# Nanobody mutations against a YAR1-like ankyrin repeat protein

The target is a Pyronemataceae protein similar to ankyrin repeat-containing protein YAR1, or possibly one domain of it.

Target sequence: MTTTYTPATLSEEQIDDLLYFARAGETDDFLKTLEDIKTATKSNGIEILLATRDEHSSNSVLHMTAANGHLELTKKILSILPAPPTPDAVPFELLSQKNSGGNTPLHWAALNGHLEVVKILVMAANADPTITNNVGHDAVYEAQLNDKNDVVDWLLKHCDGLEEVVAGDLGEAEGAEASGDAEEEVETIDMDDEEAAREKLKQLAV

Starting nanobody, numbered sequentially along the chain: QVQLVESGGGLVQAEGSLRLSCLVSGDMSGFKSLGWYRQAPGKQREFVARIVLEDFLQYADSVRGRFTISKDNSKKTLYLQMGSLQPEDTAVYYCRLRKDGVYWGQGTQVTVSS

Backbone model:
């Protein structure tokens, strides 16, 4: 049975609270807040999650948990969403939502090296690793740019339609990250710094 | 090679219960997903419940709250506890393992009479 979901109507405060707890990985506070919102709005969890988008960045709760590696909260959110019935089923729309940079939650988990979040998004929720962001990069490309080799290896092994970026292409994008001696000097990218990272990439314009 | 053998199907009245088992011959560790699918006559095979990456449980909406999936690694067995059964649950139930490939069992018939 196919069910269509309509986003709930939420106050700015309700949205901000959910996004804050999702970003912080505060699972109990997130779930408590979600239950309170269900009562206040008479909406179900799916409708609330669909409505919860940051006004400026368009990040959803899944962007927040994926970017910050919050595996347990990611699992809790996925348990609320409809499960894809087959490995080739279209994922629930929250999995494919792009933020203002065109990044999906999978992009953020991949670029920050959160392998276990990458795995669960792909295997449990059919997150599509072939989606490209506003600069034409899929999740593998972003993981390669950020030296997240375990994520690159896992995605290439377990997902169809992906190819490792050849050295020449990576060099054109990699010039903005000219640090060769930093031990993951940018181990993770803060979501507030997404624009600064994109500015570095623009400096490599053709 | 991995083989899957389902058991525990049968005839049961509406609101009744059944427990299905799936014996996995071969290495059960490191699976991507292990679960149950079902196929009613004339319908496509549909997802029922699965365990993803060893410990994440998923259920189809139609069975959530009524069915419970579990496994016992020492017995190499996957279970499906089915409660509050309805005639719409009548189907052949298949065990499915996804690991280095996709493996299916032969199926076990579940028939729920009204």
């Amino acid at each position: 049975m196919t069910t269509t979901y309509t986003p709930a109507t939420l106050s700015e405060e309700q949205i901000d609270d959910l996004l804050y707890f999702a970003r912080a990985g505060e699972t109990d506070d997130f779930l408590k807040t979600l239950e309170d919102i269900k009562t206040a709005t008479k909406s179900n969890g799916i409708e609330i999650l669909l409505a919860t988008r940051d006004e400026h960045s368009s990040n959803s709760v899944l962007h927040m948990t994926a970017a910050n590696g919050h595996l347990e909260l990611t699992k809790k959110i996925l348990s609320i969403l409809p499960a894809p019935p087959t490995p080739d089923a279209v994922p629930f729309e929250l999995l494919s939502q792009k933020n203002s940079g065109g990044n999906t939650p999978l992009h953020w988990a991949a670029l920050n090296g959160h392998l276990e979040v990458v795995k669960i998004l792909v295997m449990a929720a059919n997150a599509d690793p072939t989606i490209t962001n506003n600069v034409g990069h899929d999740a593998v490309y972003e993981a390669q740019l950020n030296d997240k080799n375990d994520v690159v290896d896992w995605l290439l092994k377990h997902c169809d339609g992906l190819e490792e970026v050849v050295a020449g292409d990576l060099g054109e994008a990699e010039g903005a990250e000219a640090s060769g001696d930093a031990e993951e000097e940018v181990e993770t990218i803060d979501m507030d710094d997404e624009e600064a990272a994109r500015e570095k990439l623009k400096q490599l314009a053709v | 090679q991995v083989q899957l053998v389902e058991s525990g199907g049968g005839l049961v009245q509406a609101e009744g219960s059944l427990r299905l088992s799936c014996l996995v011959s071969g290495d059960m560790s490191g699976f991507k997903s292990l679960g149950w699918y079902r196929q009613a006559p004339g319908k496509q095979r549909e997802f029922v419940a699965r365990i993803v990456l060893e410990d994440f449980l998923q259920y189809a909406d139609s069975v959530r709250g009524r069915f419970t999936i579990s496994k016992d690694n020492s017995k190499k067995t996957l279970y499906l506890q089915m409660g509050s059964l309805q005639p719409e649950d009548t189907a052949v139930y298949y065990c499915r393992l996804r690991k280095d490939g996709v493996y299916w069992g032969q199926g076990t018939q579940v028939t729920v009479s009204s």

Every structure and outcome here is a model's prediction, and none is a laboratory measurement.

## Mutant 1: R50Y and F56Y

What do two tyrosines in the nanobody's CDR2 do?

Prediction: The mutant is far less likely to bind than the starting design, by the model. Originally, R50 hydrogen-bonds to the backbone of target P84, and F56 rests against target K75, L78, I120 and A124. The mutant cannot be placed reliably, and neither mutation can be blamed alone. The starting design remains the current lead.

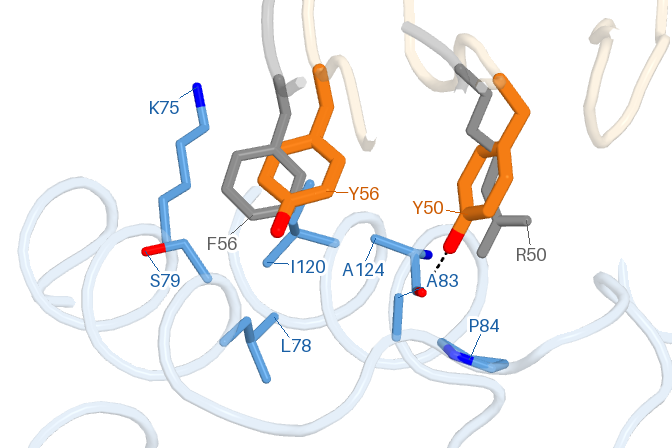
R50Y and F56Y near target K75, L78, P84 and I120, with old side chains gray, new ones orange and target residues blue. These views use one predicted model apiece and draw its polar contacts as dashes; some don't hold up in repeat predictions, and the text doesn't count them.

## Mutant 2: L53F

How does an aromatic ring fare at CDR2 position 53?

Prediction: It comes out behind the current lead. F53 meets the same target residues as leucine: K119, I120 and M123. Elsewhere, binder R50 moves its hydrogen bonding from the target backbone at P84 to M123 and A124, and binder F47 gains a backbone bond with target P85. The contacts do not explain the setback, though the ring may fit less comfortably.

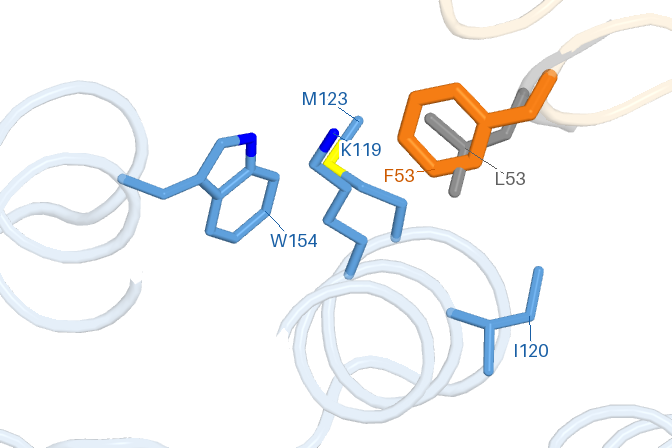
L53F beside target K119, I120, M123 and W154.

## Mutant 3: V52Y and Q58F

What happens when CDR2 gains two aromatic residues?

Prediction: Predicted affinity decreases sharply. In the current lead, V52 sits against target M123 and A124, while Q58 touches target A83 and A124 and hydrogen-bonds to the A124 backbone. No dependable pose emerges for the mutant. Tyrosine may crowd valine's space, and phenylalanine cannot make glutamine's bond, so either could be responsible.

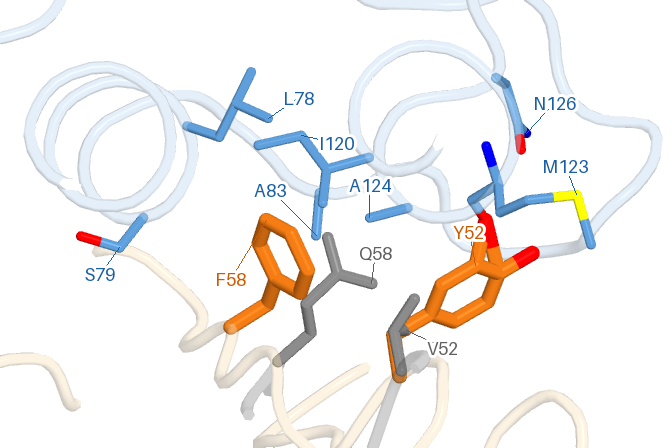
V52Y and Q58F near target A83, M123 and A124.

## Mutant 4: L53T

How does a small, polar threonine compare with leucine at 53?

Prediction: This mutant is expected to be a much weaker binder. L53 spans target K119, I120 and M123, whereas T53 reaches only M123. The shorter side chain probably leaves I120 and the hydrocarbon stem of K119 poorly covered.

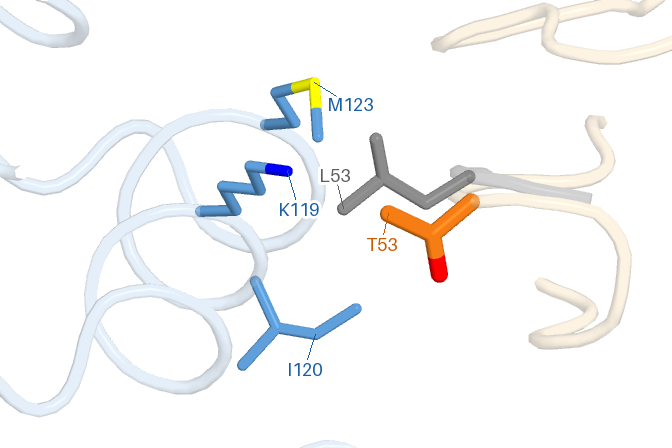
L53T with target K119, I120 and M123.

## Mutant 5: F56Q

What does glutamine do at CDR2 position 56?

Prediction: It falls far behind in the prediction. The model finds no convincing pose once F56 is gone from target K75, L78, I120 and A124. A flexible, polar amide is probably a poor partner for this largely hydrophobic patch.

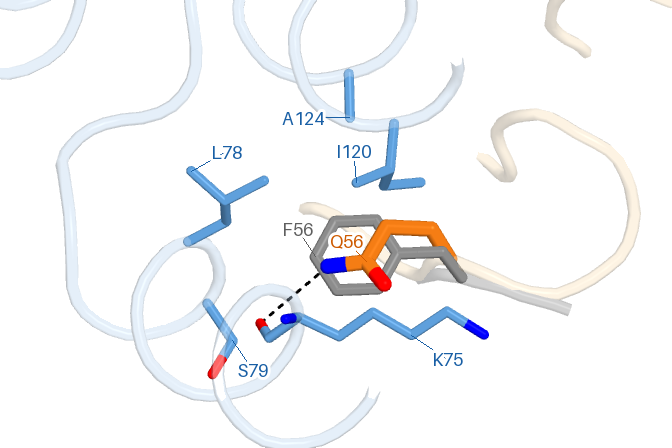
F56Q near target K75, L78, I120 and A124.

## Mutant 6: Y59F

Does the hydroxyl of Y59 in CDR2 matter?

Prediction: Predicted affinity is about unchanged. Both rings only graze target A83, so the hydroxyl seems to contribute little to the interface. The current lead keeps Y59.

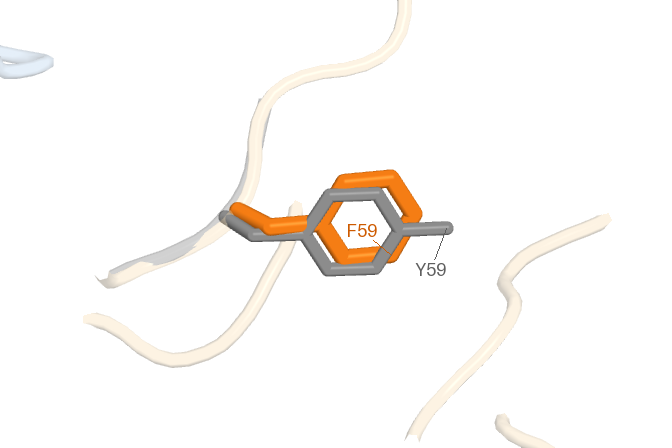
Y59F, with no target residue close enough to be drawn.

## Mutant 7: F56L

How does leucine compare with phenylalanine at 56?

Prediction: By the model, binding becomes much less likely. L56 retains target K75, L78 and I120 but loses A124, and a new hydrogen bond from binder D61 to target Y5 does not compensate. Being hydrophobic appears insufficient here, perhaps because the patch needs the breadth of the phenyl ring.

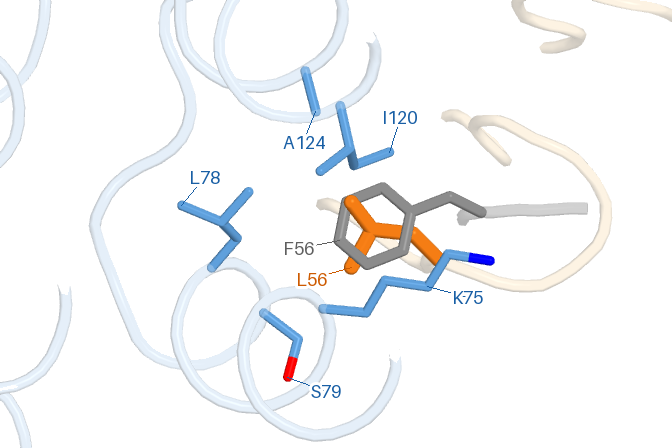
F56L beside target K75, L78, I120 and A124.

## Mutant 8: L53P and F56W

What follows from placing proline and tryptophan in CDR2?

Prediction: The pair comes out far behind. The current lead's L53 and F56 flank target I120, but the mutant has no trustworthy pose. Proline could distort the loop, or tryptophan could be too large, and this mutant cannot separate the two.

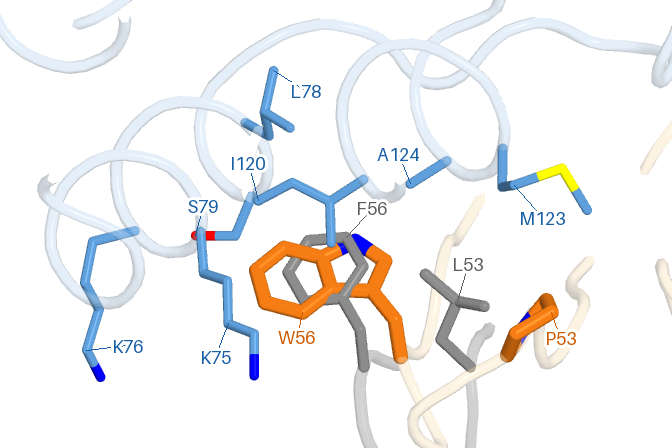
L53P and F56W near target K75, L78, I120 and M123.

## Mutant 9: K32D

What does reversing the charge at CDR1 position 32 do?

Prediction: Predicted affinity increases, and K32D becomes the current lead. K32 lies against target M123 and H158. D32 keeps M123 and hydrogen-bonds to H158. In the binder's framework, Y37 now touches target P87 and F47 makes a backbone bond with target P85, while R50 in CDR2 trades its bond to the target's P84 backbone for one to M123. The gain may come from these adjustments or from removing a poorly suited lysine.

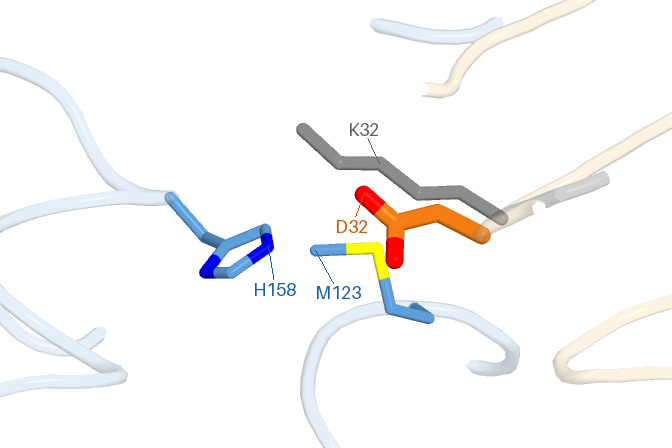
K32D with target M123 and H158.

## Mutant 10: L53M

How does a longer, more flexible methionine fare at 53?

Prediction: The mutant is expected to bind more weakly than the current lead. L53 now rests on target K119 and I120, and M53 adds E116. Binder R98 and K99 in CDR3 gain contact with target H158, but binder F47 loses its packing on target A83 and P85, and binder R96 leaves target P87. The extra reach seems to come at the expense of the grip on that target loop.

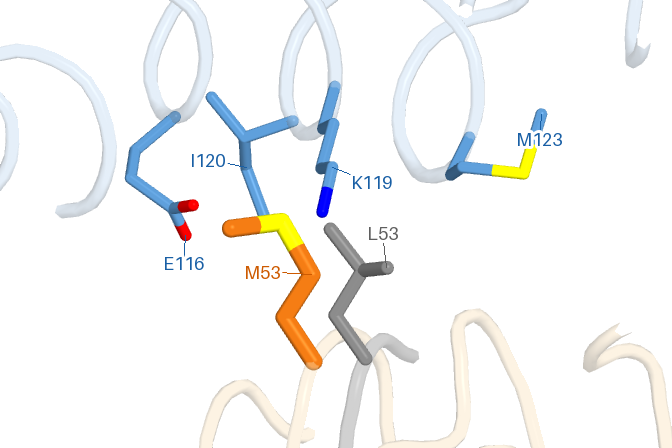
L53M beside target E116, K119, I120 and M123.

## Mutant 11: L53I and V102T

What do isoleucine in CDR2 and threonine in CDR3 do together?

Prediction: Predicted affinity drops steeply. I53 still meets target K119 and I120, and neither residue at binder position 102 makes lasting contact. The pose shifts, however: binder D32 gains a salt bridge to target K119 and a hydrogen bond to W154, while binder F47 leaves target A83 and P85 for P87. Isoleucine's branching next to the backbone could be the cause, but an indirect effect of V102T cannot be excluded.

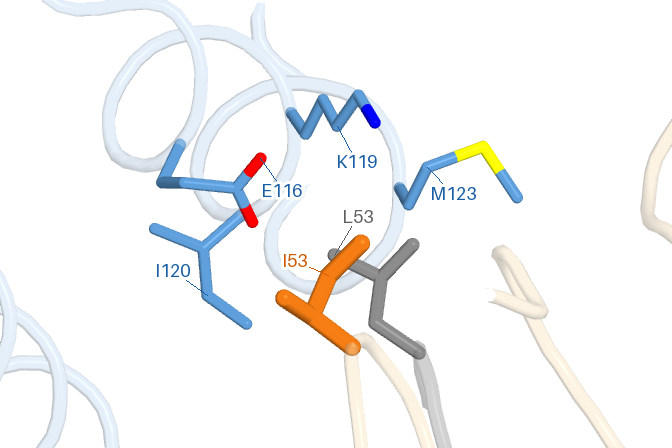
L53I with target E116, K119, I120 and M123.

## Mutant 12: M28I and R50S

What is the effect of isoleucine at CDR1 position 28 with serine at CDR2 position 50?

Prediction: This mutant is more likely to bind, by the model, and both mutations enter the current lead. R50 hydrogen-bonds to the backbone of target M123 and A124, whereas S50 has no persistent contact. Position 28 has none before or after. Arginine's bonds are therefore dispensable in this design, but the contacts do not explain the gain, and neither mutation can take sole credit.

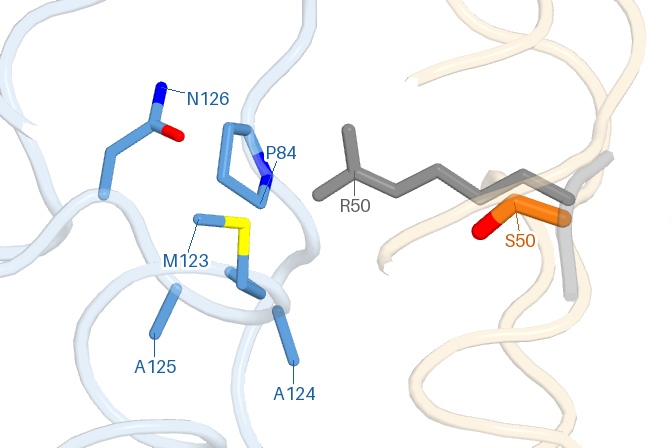
R50S near target P84, M123, A124 and N126.

## Mutant 13: D32F and D55E

How does a ring at 32 combine with a longer acid at CDR2 position 55?

Prediction: A far weaker binder is expected. F32 gives up aspartate's hydrogen bond to target H158 and spreads over K119, I120, M123 and A124. D55 forms a salt bridge with target K75, which E55 only brushes. The nanobody shifts, with its V52 leaving target M123 and A124 and its L53 moving from target K119 to K75 and A124. Either the bulky ring or the lost bridge could drive this rearrangement.

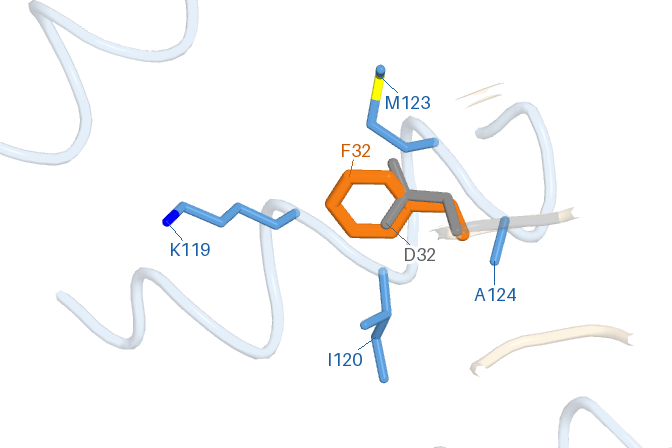
D32F near target K119, I120, M123 and A124, with the old binder laid onto the new pose.

## Mutant 14: D32L

How does leucine compare with aspartate at 32?

Prediction: D32L comes out ahead and is carried forward as the current lead. L32 gives up the hydrogen bond to target H158 and instead nestles against both H158 and M123. A compact hydrophobic side chain plausibly suits the methionine and the histidine ring, without the cost of burying a charge as lysine or aspartate might.

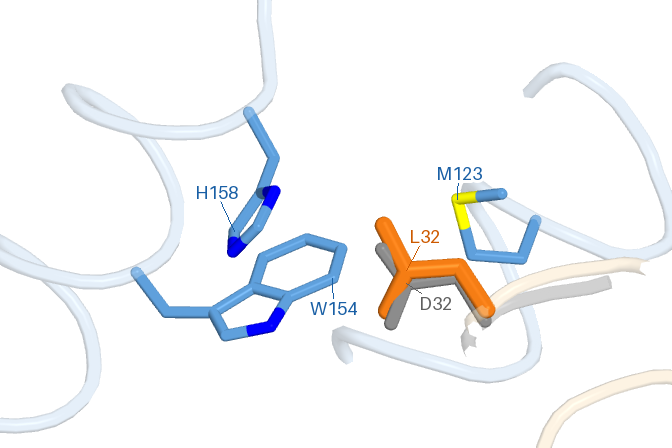
D32L beside target M123, W154 and H158.

## Mutant 15: F56M

What does methionine do at 56?

Prediction: There is a large decrease in predicted affinity. F56 in the current lead touches target K75, I120 and A124, and M56 keeps these and adds L78. Lost contacts therefore cannot be the reason. As with glutamine and leucine, the missing feature may be a flat, rigid ring.

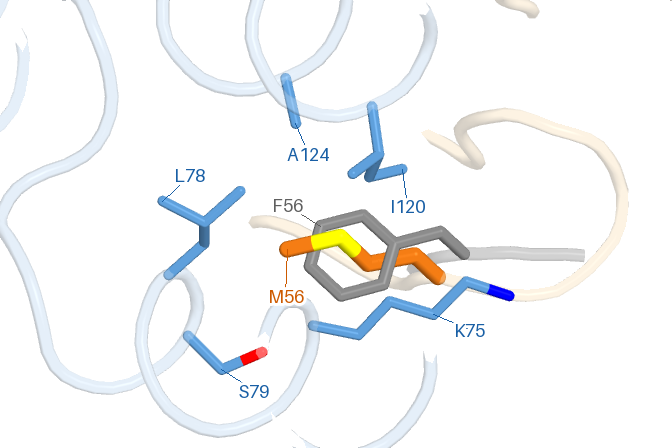
F56M with target K75, L78, I120 and A124.

## Mutant 16: F56L and Q58V

What happens when leucine at 56 is paired with valine at 58?

Prediction: The model rates binding as far less likely. The mutant yields no reliable pose, having lost both the ring that covers target K75, I120 and A124 and the amide that bonds to the A124 backbone. F56L alone was already very costly in an earlier design, so valine's own effect is unclear.

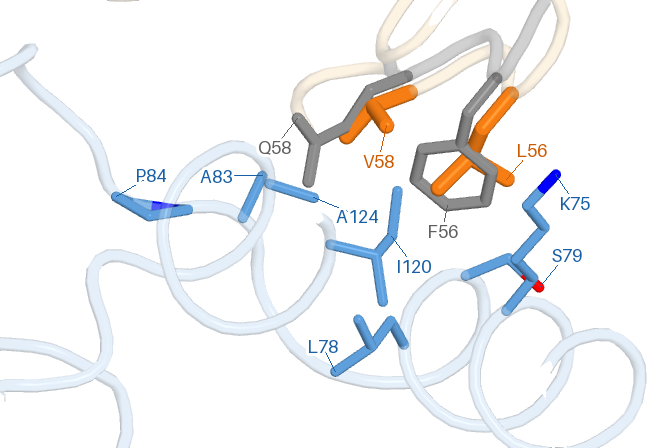
F56L and Q58V near target K75, A83, I120 and A124.

## Mutant 17: L53N and Y59F

How do asparagine at 53 and phenylalanine at 59 fare together?

Prediction: They finish behind the current lead. N53 exchanges leucine's packing on target K119 and I120 for a hydrogen bond to target E116, while position 59 still only skims target A83. Binder L32 gains target W154, and binder V52 gains target I120. Since Y59F alone made little difference earlier, the lost hydrophobic cover at 53 is the likelier cause.

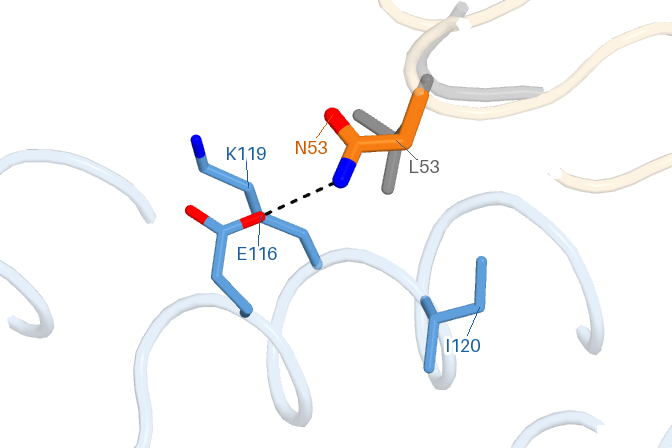
L53N beside target E116, K119 and I120.

## The final design: M28I, K32L and R50S

Mutant 14 is the best overall. It is expected to be a much stronger binder than the starting nanobody, and its interface is modelled with confidence.

Final sequence: QVQLVESGGGLVQAEGSLRLSCLVSGDISGFLSLGWYRQAPGKQREFVASIVLEDFLQYADSVRGRFTISKDNSKKTLYLQMGSLQPEDTAVYYCRLRKDGVYWGQGTQVTVSS

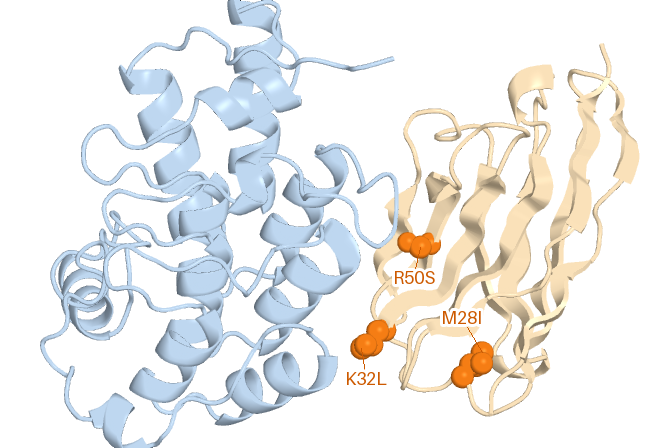
The whole final complex, with the target pale blue, the binder pale orange and the side chains that differ from the start as orange spheres.

## What this target wants from a binder

The predictions favor closely fitting hydrophobic side chains on the target's helices. Binder position 56 wants phenylalanine against target K75, I120 and A124. Position 53 wants leucine on target K119 and I120. At 32, leucine against target M123 and H158 is preferred to aspartate, which is preferred to lysine. Position 50 can be small, at least alongside I28, and 59 accepts tyrosine or phenylalanine.

Around this core, the best design keeps binder V52 on target M123 and A124, the salt bridge from binder D55 to target K75, and the hydrogen bond from binder Q58 to the target's A124 backbone. Binder F47, Y37 and R96 hold the target loop from A83 to P87, and binder R98 touches target M123 and bonds to the H158 backbone. None of these binder residues was mutated alone, so their individual importance is uncertain.

The predictions argue against replacing F56 or L53, even with other hydrophobic residues, and suggest caution with added aromatic bulk or mutations that shift the pose. An extra contact or hydrogen bond does not by itself signal a better design against this target.